The target is a DUF3052 domain-containing protein from Chloroflexota, and the sequence used may represent one domain of it. Its site spans strands and an adjoining helical surface, with hydrophobic side chains and accessible backbone groups bordered by charged residues.

Target sequence: MSSEKSLPERLQVKPGRSLRLINAPDGFLSILGPLPERSKMATKFDKADVVLFFVKNMEWLKTGLSAATNALAPGGILWVIYPKLTSALRSDVSRDTIWKYAETIGWTGVAMVSVDETWSAFRMKRL

The starting design is a 63-residue minibinder: SEEADAIEFFYFQADRRAEKGKRLKSEAQVKEALRRFLELAKANGTTDQQAAFIEVFREVSGQ

Computed backbone of the complex, before any changes:
């Protein structure tokens, strides 16, 4: 067992931080596993310290990215989560297309995390 | 793995820099930059690997 950090830790879901899921597939909470102490799911009315924004294709990215950025609390962390090119869910969305689109609205990619065999996460940061 | 993720991000950034004419000039530079980058990525996690890449690129290439 070479992995030292849990998926929440790798996604910066740390003690005391709130989490928002946008468009998460069924069963994702099982994949994510237990959250750290005092972390919690943000309510739909609250901004979140960590936002996980799932996109199955470029249409979802383009229609939803602005709203996902608005869901962030000050200093919040945004991940765009997309299908790996090696998965059955492969589509027109990828690391490169996310990066190119996000730059047009003032965001760039600053880190990557493999979620599982299906999904990769690309951390966004406002330019 | 976290290392595999970091390697993928390193080459993503290197490729984007090369497309803009700012490439590492030799295999030796690439190997050293990757080694230094992986040390920073291990220490910093997923905080901001772009900043780590820029620092290493500048130090190794002098650009």
């Amino acid at each position: 067992m070479s992995s030292e950090k849990s998926l929440p830790e790798r996604l910066q879901v740390k003690p005391g931080r709130s989490l928002r899921l946008i468009n998460a597939p069924d069963g994702f909470l099982s994949i994510l596993g237990p959250l750290p102490e005092r972390s919690k799911m943000a309510t739909k009315f609250d901004k979140a310290d960590v936002v996980l924004f799932f996109v199955k294709n470029m249409e979802w990215l383009k229609t939803g990215l602005s709203a996902a950025t608005n869901a962030l609390a000050p200093g919040g962390i945004l991940w765009v989560i997309y299908p790996k090119l090696t998965s059955a869910l492969r589509s027109d969305v990828s690391r490169d297309t996310i990066w190119k689109y996000a730059e047009t609205i003032g965001w760039t990619g600053v880190a990557m995390v493999s979620v599982d065999e299906t999904w990769s996460a690309f951390r966004m940061k406002r330019l | 793995s976290e290392e595999a993720d970091a390697i993928e991000f390193f080459y993503f950034q290197a490729d984007r820099r090369a497309e803009k004419g700012k490439r590492l000039k030799s295999e030796a530079q690439v190997k050293e930059a990757l080694r230094r980058f992986l040390e920073l990525a291990k220490a910093n996690g997923t905080t901001d690997q772009q900043a780590a890449f820029i620092e290493v690129f500048r130090e190794v290439s002098g650009q």

All structures and binding outcomes here are computational estimates, and none has been measured.

The binder meets the target through helix 1, a loop containing Thr46 and Asp48, and the beginning of helix 3. Every substitution is in the binder, and each mutant is compared with its parent, the best design so far.

What happens when loop residue Gly45 changes to Asp, along with Gln49 to Ile and Gln50 to Lys in helix 3?

Prediction: This mutant is predicted to bind worse. In the parent, both glutamines form backbone hydrogen bonds with target Val110, while Gly45 only grazes target Lys5. The mutant cannot be placed reliably on the target, and no single substitution can be blamed.

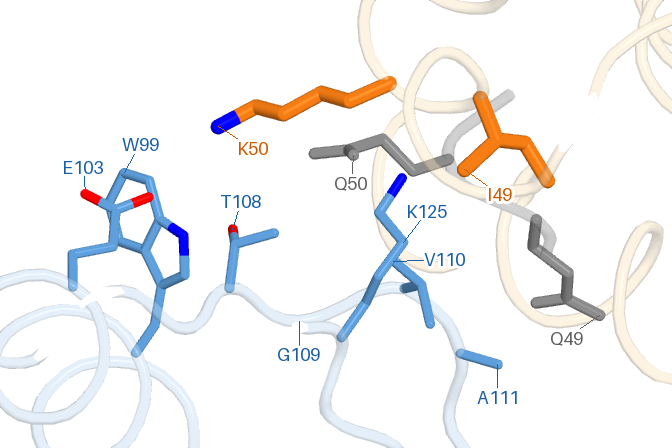
Gln50 to Lys and Gln49 to Ile, with old side chains in gray, new ones in orange, and target residues including Val110 and Ala111 in blue. Each close-up shows one of several predicted models, with close polar atoms joined by dashes; only those that persist from model to model count as bonds in the text.

How does the binder fare with Glu8 to His and Phe12 to Leu in helix 1, plus Asp48 to Asn in the loop?

Prediction: Predicted binding is reduced. The parent's Glu8 and Asp48 form salt bridges with target Arg95 and Lys125, respectively, and its Phe12 rests against target Arg95, Trp99 and Phe122. No dependable complex emerges, plausibly because two negative charges and an aromatic ring disappear together.

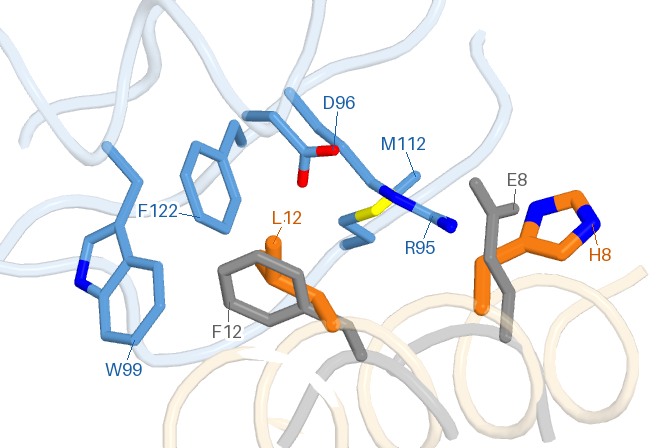
Phe12 to Leu and Glu8 to His, near target Arg95, Trp99 and Phe122.

What does Glu8 to Arg do alone?

Prediction: The substitution is predicted to be damaging. Glu8 pairs with target Arg95 and lies against target Met112. Arginine may turn that attraction into repulsion in this parent, although the mutant's placement is too uncertain to show it.

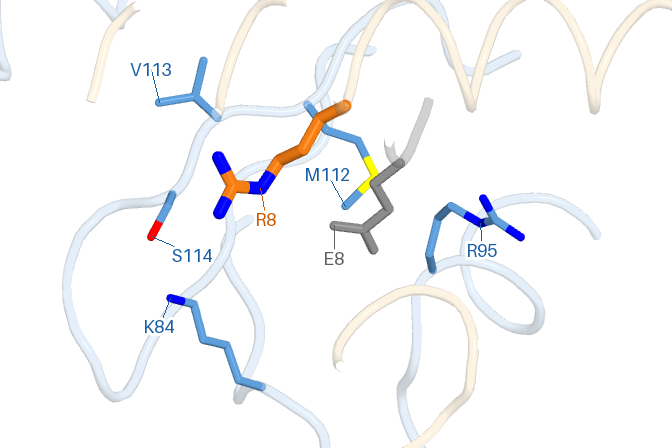
Glu8 to Arg, beside target Arg95 and Met112.

What follows from Glu2 to Asp, near the start of helix 1?

Prediction: This change is expected to reduce affinity. Glu2 lies against target Arg10. Aspartate keeps the charge but is one methylene shorter, so reach may matter, though there is no trustworthy bound structure to confirm this.

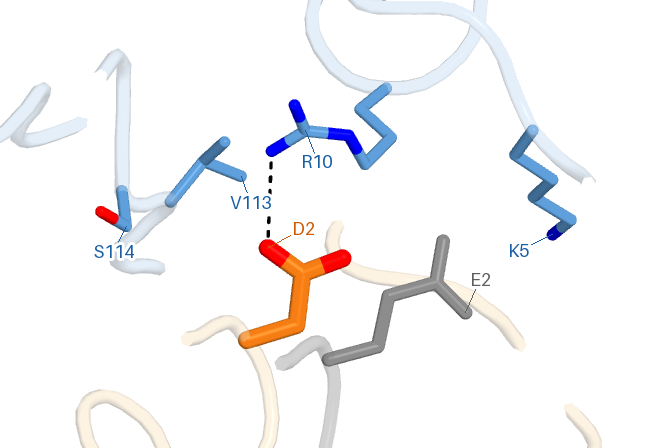
Glu2 to Asp, with target Lys5 and Arg10.

How does Gln49 to Leu affect binding?

Prediction: The result is a predicted loss. Gln49 touches target Ala111 and bonds backbone to backbone with target Val110. Leucine could in principle make the same bond, so these contacts do not explain why the mutant lacks a clear binding mode.

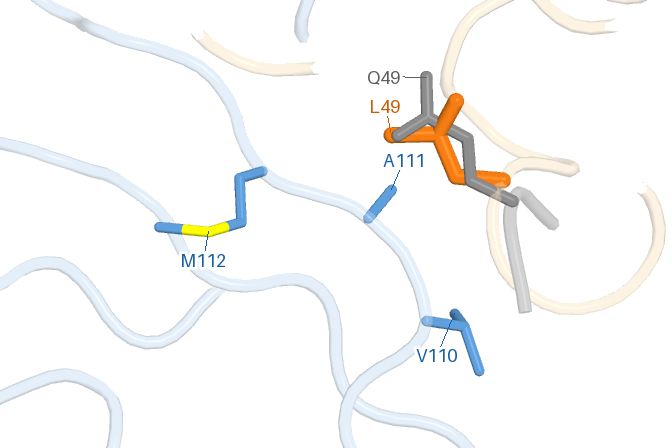
Gln49 to Leu, overlaid on the parent's pose beside target Val110, Ala111 and Met112.

What if Glu8 to Ile is paired with Asp48 to Gln?

Prediction: The pair is predicted to weaken binding. Neither new side chain can replace the salt bridges to target Arg95 and Lys125. That is a reasonable explanation, but the new contacts are unresolved and the two effects cannot be separated.

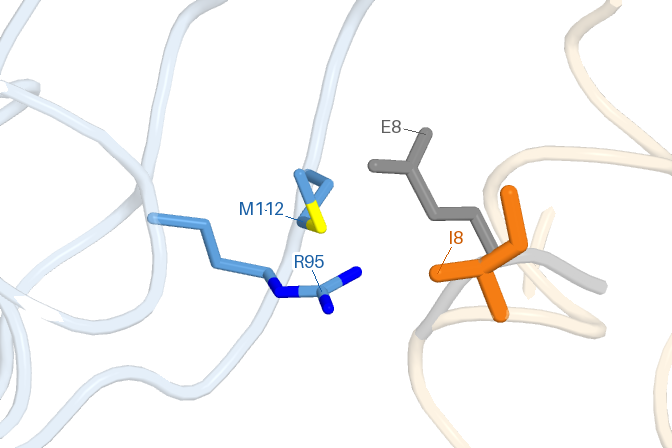
Glu8 to Ile, overlaid on the parent's pose near target Arg95 and Met112.

What comes of combining Phe12 to Val, Asp48 to Glu and Gln49 to Tyr?

Prediction: Predicted binding falls. Valine offers less surface than phenylalanine to target Trp99, glutamate lengthens the acid facing target Lys125, and tyrosine adds bulk near target Ala111. Any of these could contribute, and no convincing bound arrangement is found.

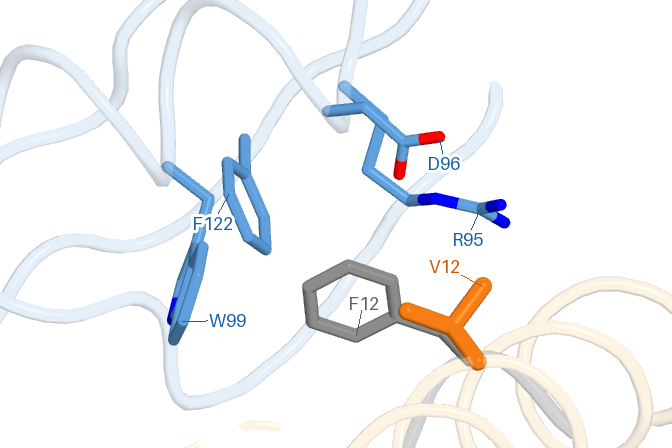
Phe12 to Val, superimposed on the parent's pose with target Arg95, Trp99 and Phe122.

How does the loop substitution Thr46 to Asn fare?

Prediction: It is predicted to be tolerated, with binding about unchanged. Thr46 hydrogen-bonds with target Arg10, Gln12 and Arg123 and touches target Trp79 and Val113, whereas Asn46 only brushes target Ala111. Binder Asp48 also loses target Val110 and Lys125, and binder Phe9 leaves target Gly109.

Two new interactions may compensate: binder Arg16 forms a salt bridge with target Glu103, and binder Gln49 bonds to the backbone of target Met112. The substitution is not carried forward.

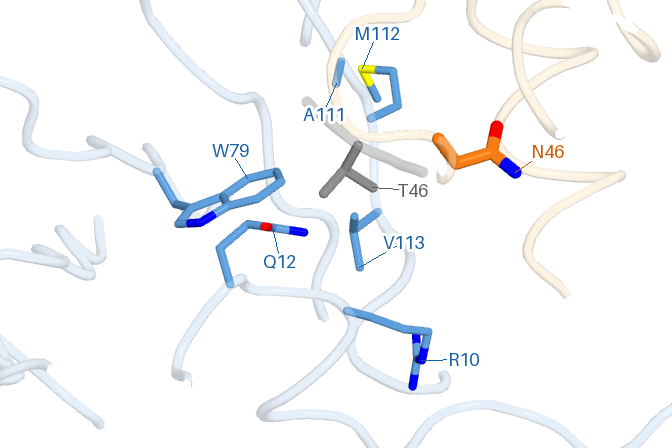
Thr46 to Asn, among target Arg10, Gln12, Trp79 and Ala111.

What is the effect of Glu8 to Gln?

Prediction: Affinity is expected to drop. Glutamine is nearly the same shape as glutamate but cannot form the salt bridge with target Arg95. Although its own contacts are uncertain, the comparison suggests that the charge helps in this parent.

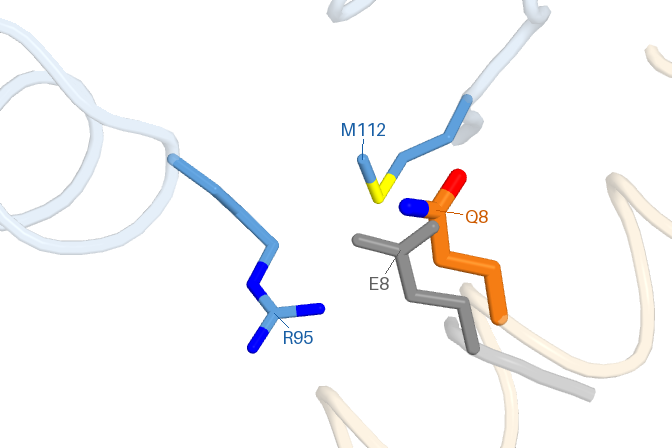
Glu8 to Gln, next to target Arg95 and Met112.

How do Glu2 to Asp and Glu8 to Arg behave together?

Prediction: The double mutant is predicted to bind worse, as each single mutant is. It alters the side chains that meet target Arg10 and Arg95, and yields no reliable alternative fit.

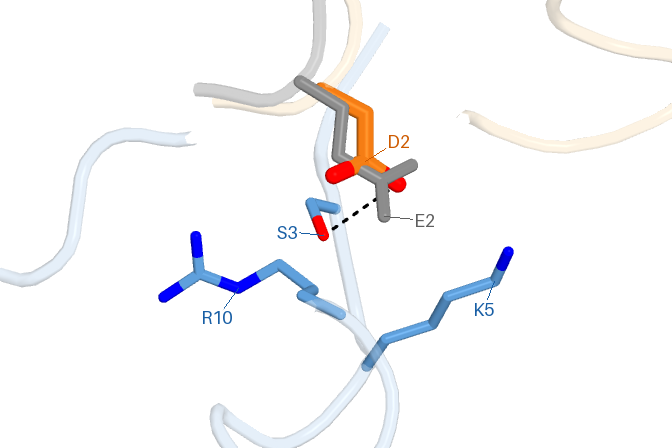
Glu2 to Asp, near target Ser3, Lys5 and Arg10.

What happens with Glu2 to Ile, Phe9 to Ile and Phe12 to His, all in helix 1?

Prediction: Together they bring a predicted loss. Binder Phe9 lies along target Gly109 through Met112, and binder Phe12 covers target Trp99. Smaller or more polar replacements may weaken this packing, but the residue facing target Arg10 changes too, and the mutant's position is undefined.

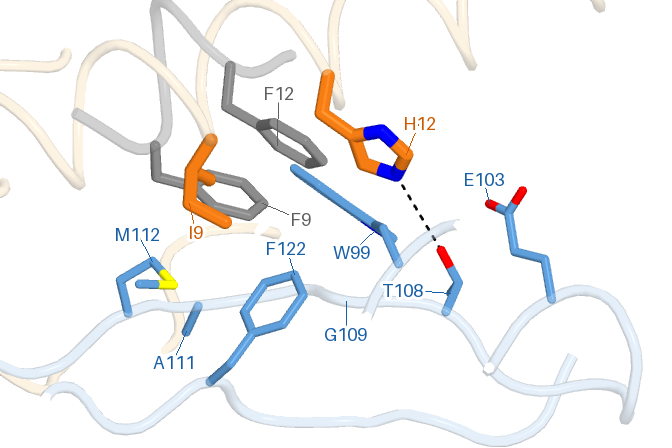
Phe9 to Ile and Phe12 to His, with target Trp99, Met112 and Phe122.

What results from Glu2 to Asp with Gln50 to Lys?

Prediction: Modelled binding is reduced. The original residues contact target Arg10 and Val110, respectively, and their replacements cannot be located with confidence. Since Asp2 alone is predicted to be damaging, this says little about Lys50. The starting design is still the parent.

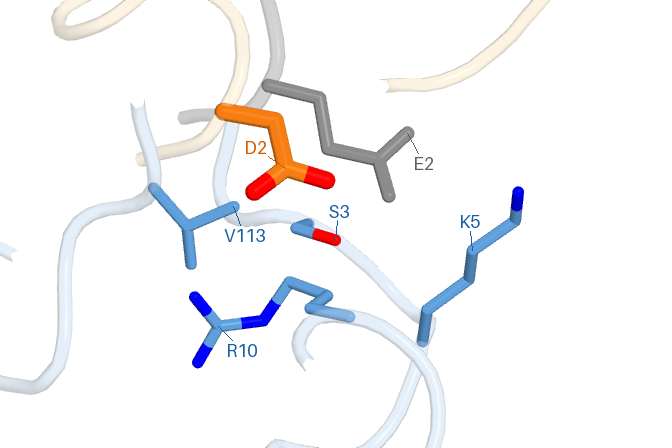
Glu2 to Asp, alongside target Lys5, Arg10 and Val113.

What results from Glu8 to Arg with Gln50 to Lys?

Prediction: Predicted binding is greatly improved. Lys50 stays against target Val110, trading Gln50's backbone bond there for a salt bridge with target Glu103 and a hydrogen bond to target Thr108. Arg8 gives up the salt bridge and merely skims target Arg95, Met112 and Ser114. Binder Thr46 shifts its contacts from target Arg10, Gln12 and Val113 to target Ala111 and a further bond with target Arg123.

Arg8 alone gives a predicted loss, so Lys50 makes the difference in this background, probably through its new polar contacts. Whether it would help alone is untested. Both substitutions enter the new parent.

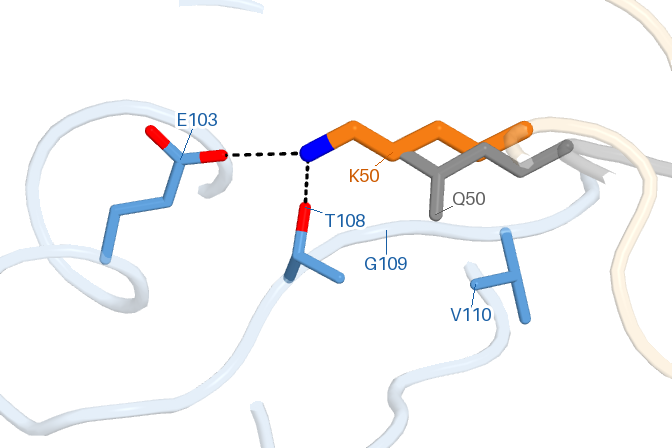
Gln50 to Lys, with target Glu103, Thr108 and Val110.

How does this parent respond to Glu2 to Asp and Gly45 to Asp?

Prediction: It is predicted to bind far worse. Binder Glu2 now forms a salt bridge with target Lys5, while Gly45 has no lasting target contact. A shorter acid might miss the lysine, and replacing glycine might strain the loop, but no credible complex is available to decide. Neither change is kept.

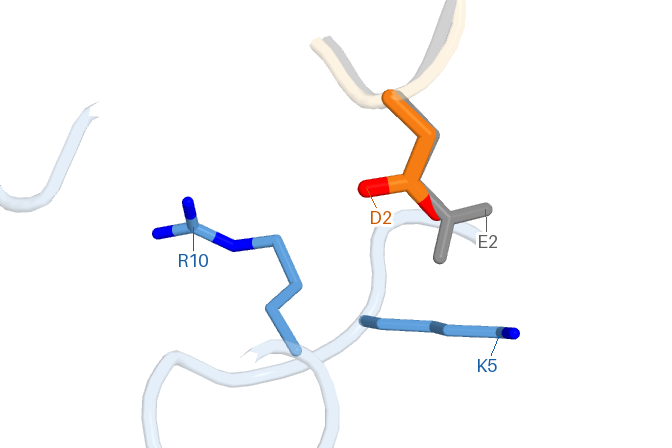
Glu2 to Asp, overlaid on the parent's pose by target Lys5 and Arg10.

What does Gln13 to Leu do in helix 1?

Prediction: It is expected to enhance affinity. Gln13 scarcely reaches target Gly109, whereas Leu13 settles against target Trp99, which binder Lys50 now also touches. Covering the indole ring with nonpolar surface apparently outweighs the contacts lost: binder Phe9 with target Gly109, binder Phe12 with target Phe122, and binder Lys50's salt bridge with target Glu103. Leu13 joins the parent.

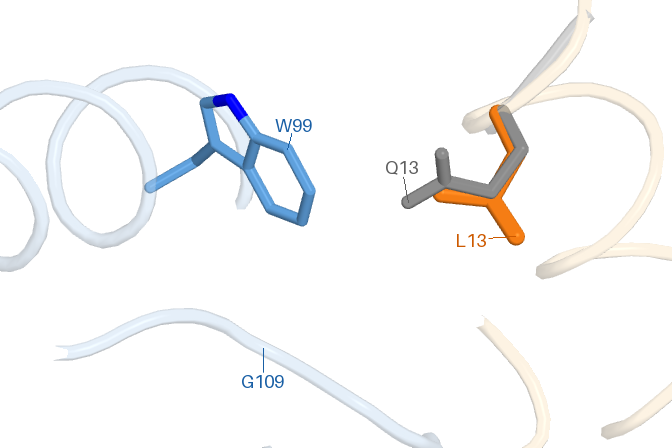
Gln13 to Leu, beside target Trp99 and Gly109.

With Leu13 in place, what is the effect of Glu2 to Asp alone?

Prediction: A large loss is predicted. The parent's Glu2 lies against target Lys5 and Arg10, forming a salt bridge with the lysine. The mutant has no well-defined placement, again suggesting that charge without sufficient length is inadequate here. Glu2 stays.

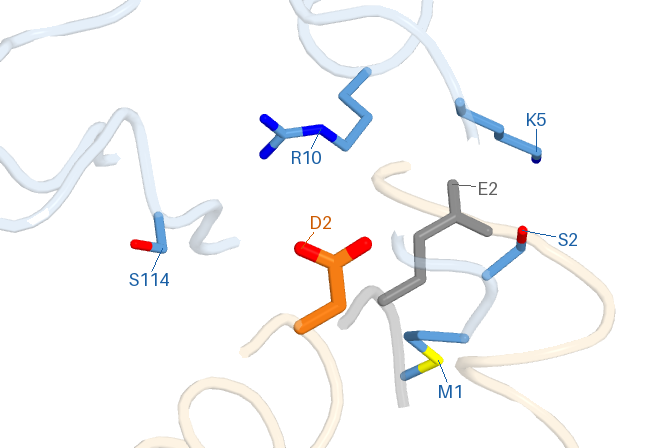
Glu2 to Asp, with target Lys5, Arg10 and Ser114.

What happens when helix 3 carries Gln49 to Ile and Ser61 to Ala?

Prediction: The pair is predicted to be severely damaging. Gln49 meets target Val110 and Ala111, while Ser61 makes no persistent target contact. A beta-branched isoleucine might disturb the backbone pairing, but the bound geometry is uncertain and Ala61 cannot be excluded as a cause. The parent is retained.

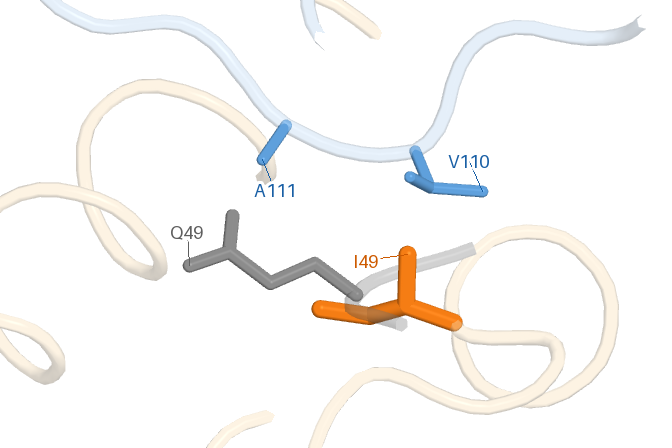
Gln49 to Ile, near target Val110 and Ala111.

How does the binder fare with Arg8 to Asp and Ala14 to Leu in helix 1, plus Lys50 to Gln?

Prediction: The combination is predicted to be advantageous. Asp8 forms a salt bridge with target Arg95, which Arg8 hardly contacts. Gln50 keeps lysine's contacts with target Trp99 and Thr108, leaves target Val110, and bonds to the backbone of target Gly109. Binder Phe9 gains target Trp99, while binder Arg16 loses a salt bridge with target Asp96.

Position 14 makes no steady contact before or after, so any effect is presumably indirect. Restored charge pairing may help, but no substitution is isolated. All three pass into the parent.

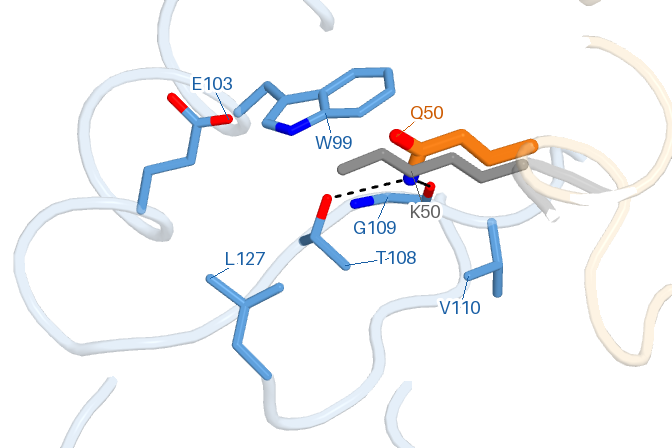
Lys50 to Gln, among target Trp99, Thr108 and Gly109.

What follows from Asp8 to Trp with Gln49 to Lys?

Prediction: Predicted binding is sharply reduced. Tryptophan replaces the acid paired with target Arg95 with a bulky neutral ring, and lysine adds charge beside the nonpolar target Val110 and Ala111. Either could be responsible, as the mutant cannot be positioned reliably. Both are discarded.

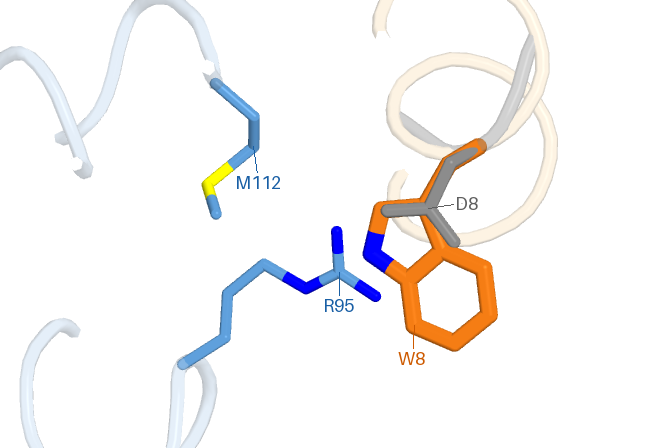
Asp8 to Trp, superimposed on the parent's pose near target Arg95 and Met112.

The best design overall carries Glu8 to Asp, Gln13 to Leu and Ala14 to Leu, with position 50 back at glutamine. It is predicted to bind far better than the start, and its interface is modelled with confidence.

Final sequence: SEEADAIDFFYFLLDRRAEKGKRLKSEAQVKEALRRFLELAKANGTTDQQAAFIEVFREVSGQ

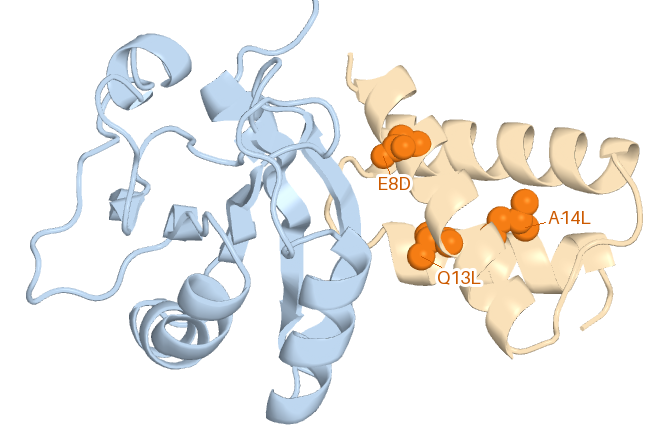
The final complex, with the target in pale blue, the binder in pale orange, and side chains that differ from the start as orange spheres.

Against this target, the predictions favor a hydrophobic cluster around target Trp99, built from aromatic Phe9 and Phe12 and aliphatic Leu13 of the binder. Around it they favor complementary charges: binder Glu2 with target Lys5, binder Asp8 with target Arg95, binder Arg16 with target Glu103, and binder Asp48 with target Lys125. The support for Phe9, Phe12, Arg16 and Asp48 comes from contacts or combined substitutions only.

Along the target's strands, the predictions favor glutamine at binder position 49, backbone-paired with target Val110, and a long polar side chain at binder position 50, glutamine or lysine, that reaches target Thr108. Binder position 46 accepts threonine or asparagine. They disfavor shortening binder Glu2, replacing binder Gln49 and, less certainly, shrinking the two phenylalanines. Removing the acid at binder position 8 is also generally unfavorable, though Arg8 with Lys50 shows that a substitution predicted to be damaging alone can belong to a better combination.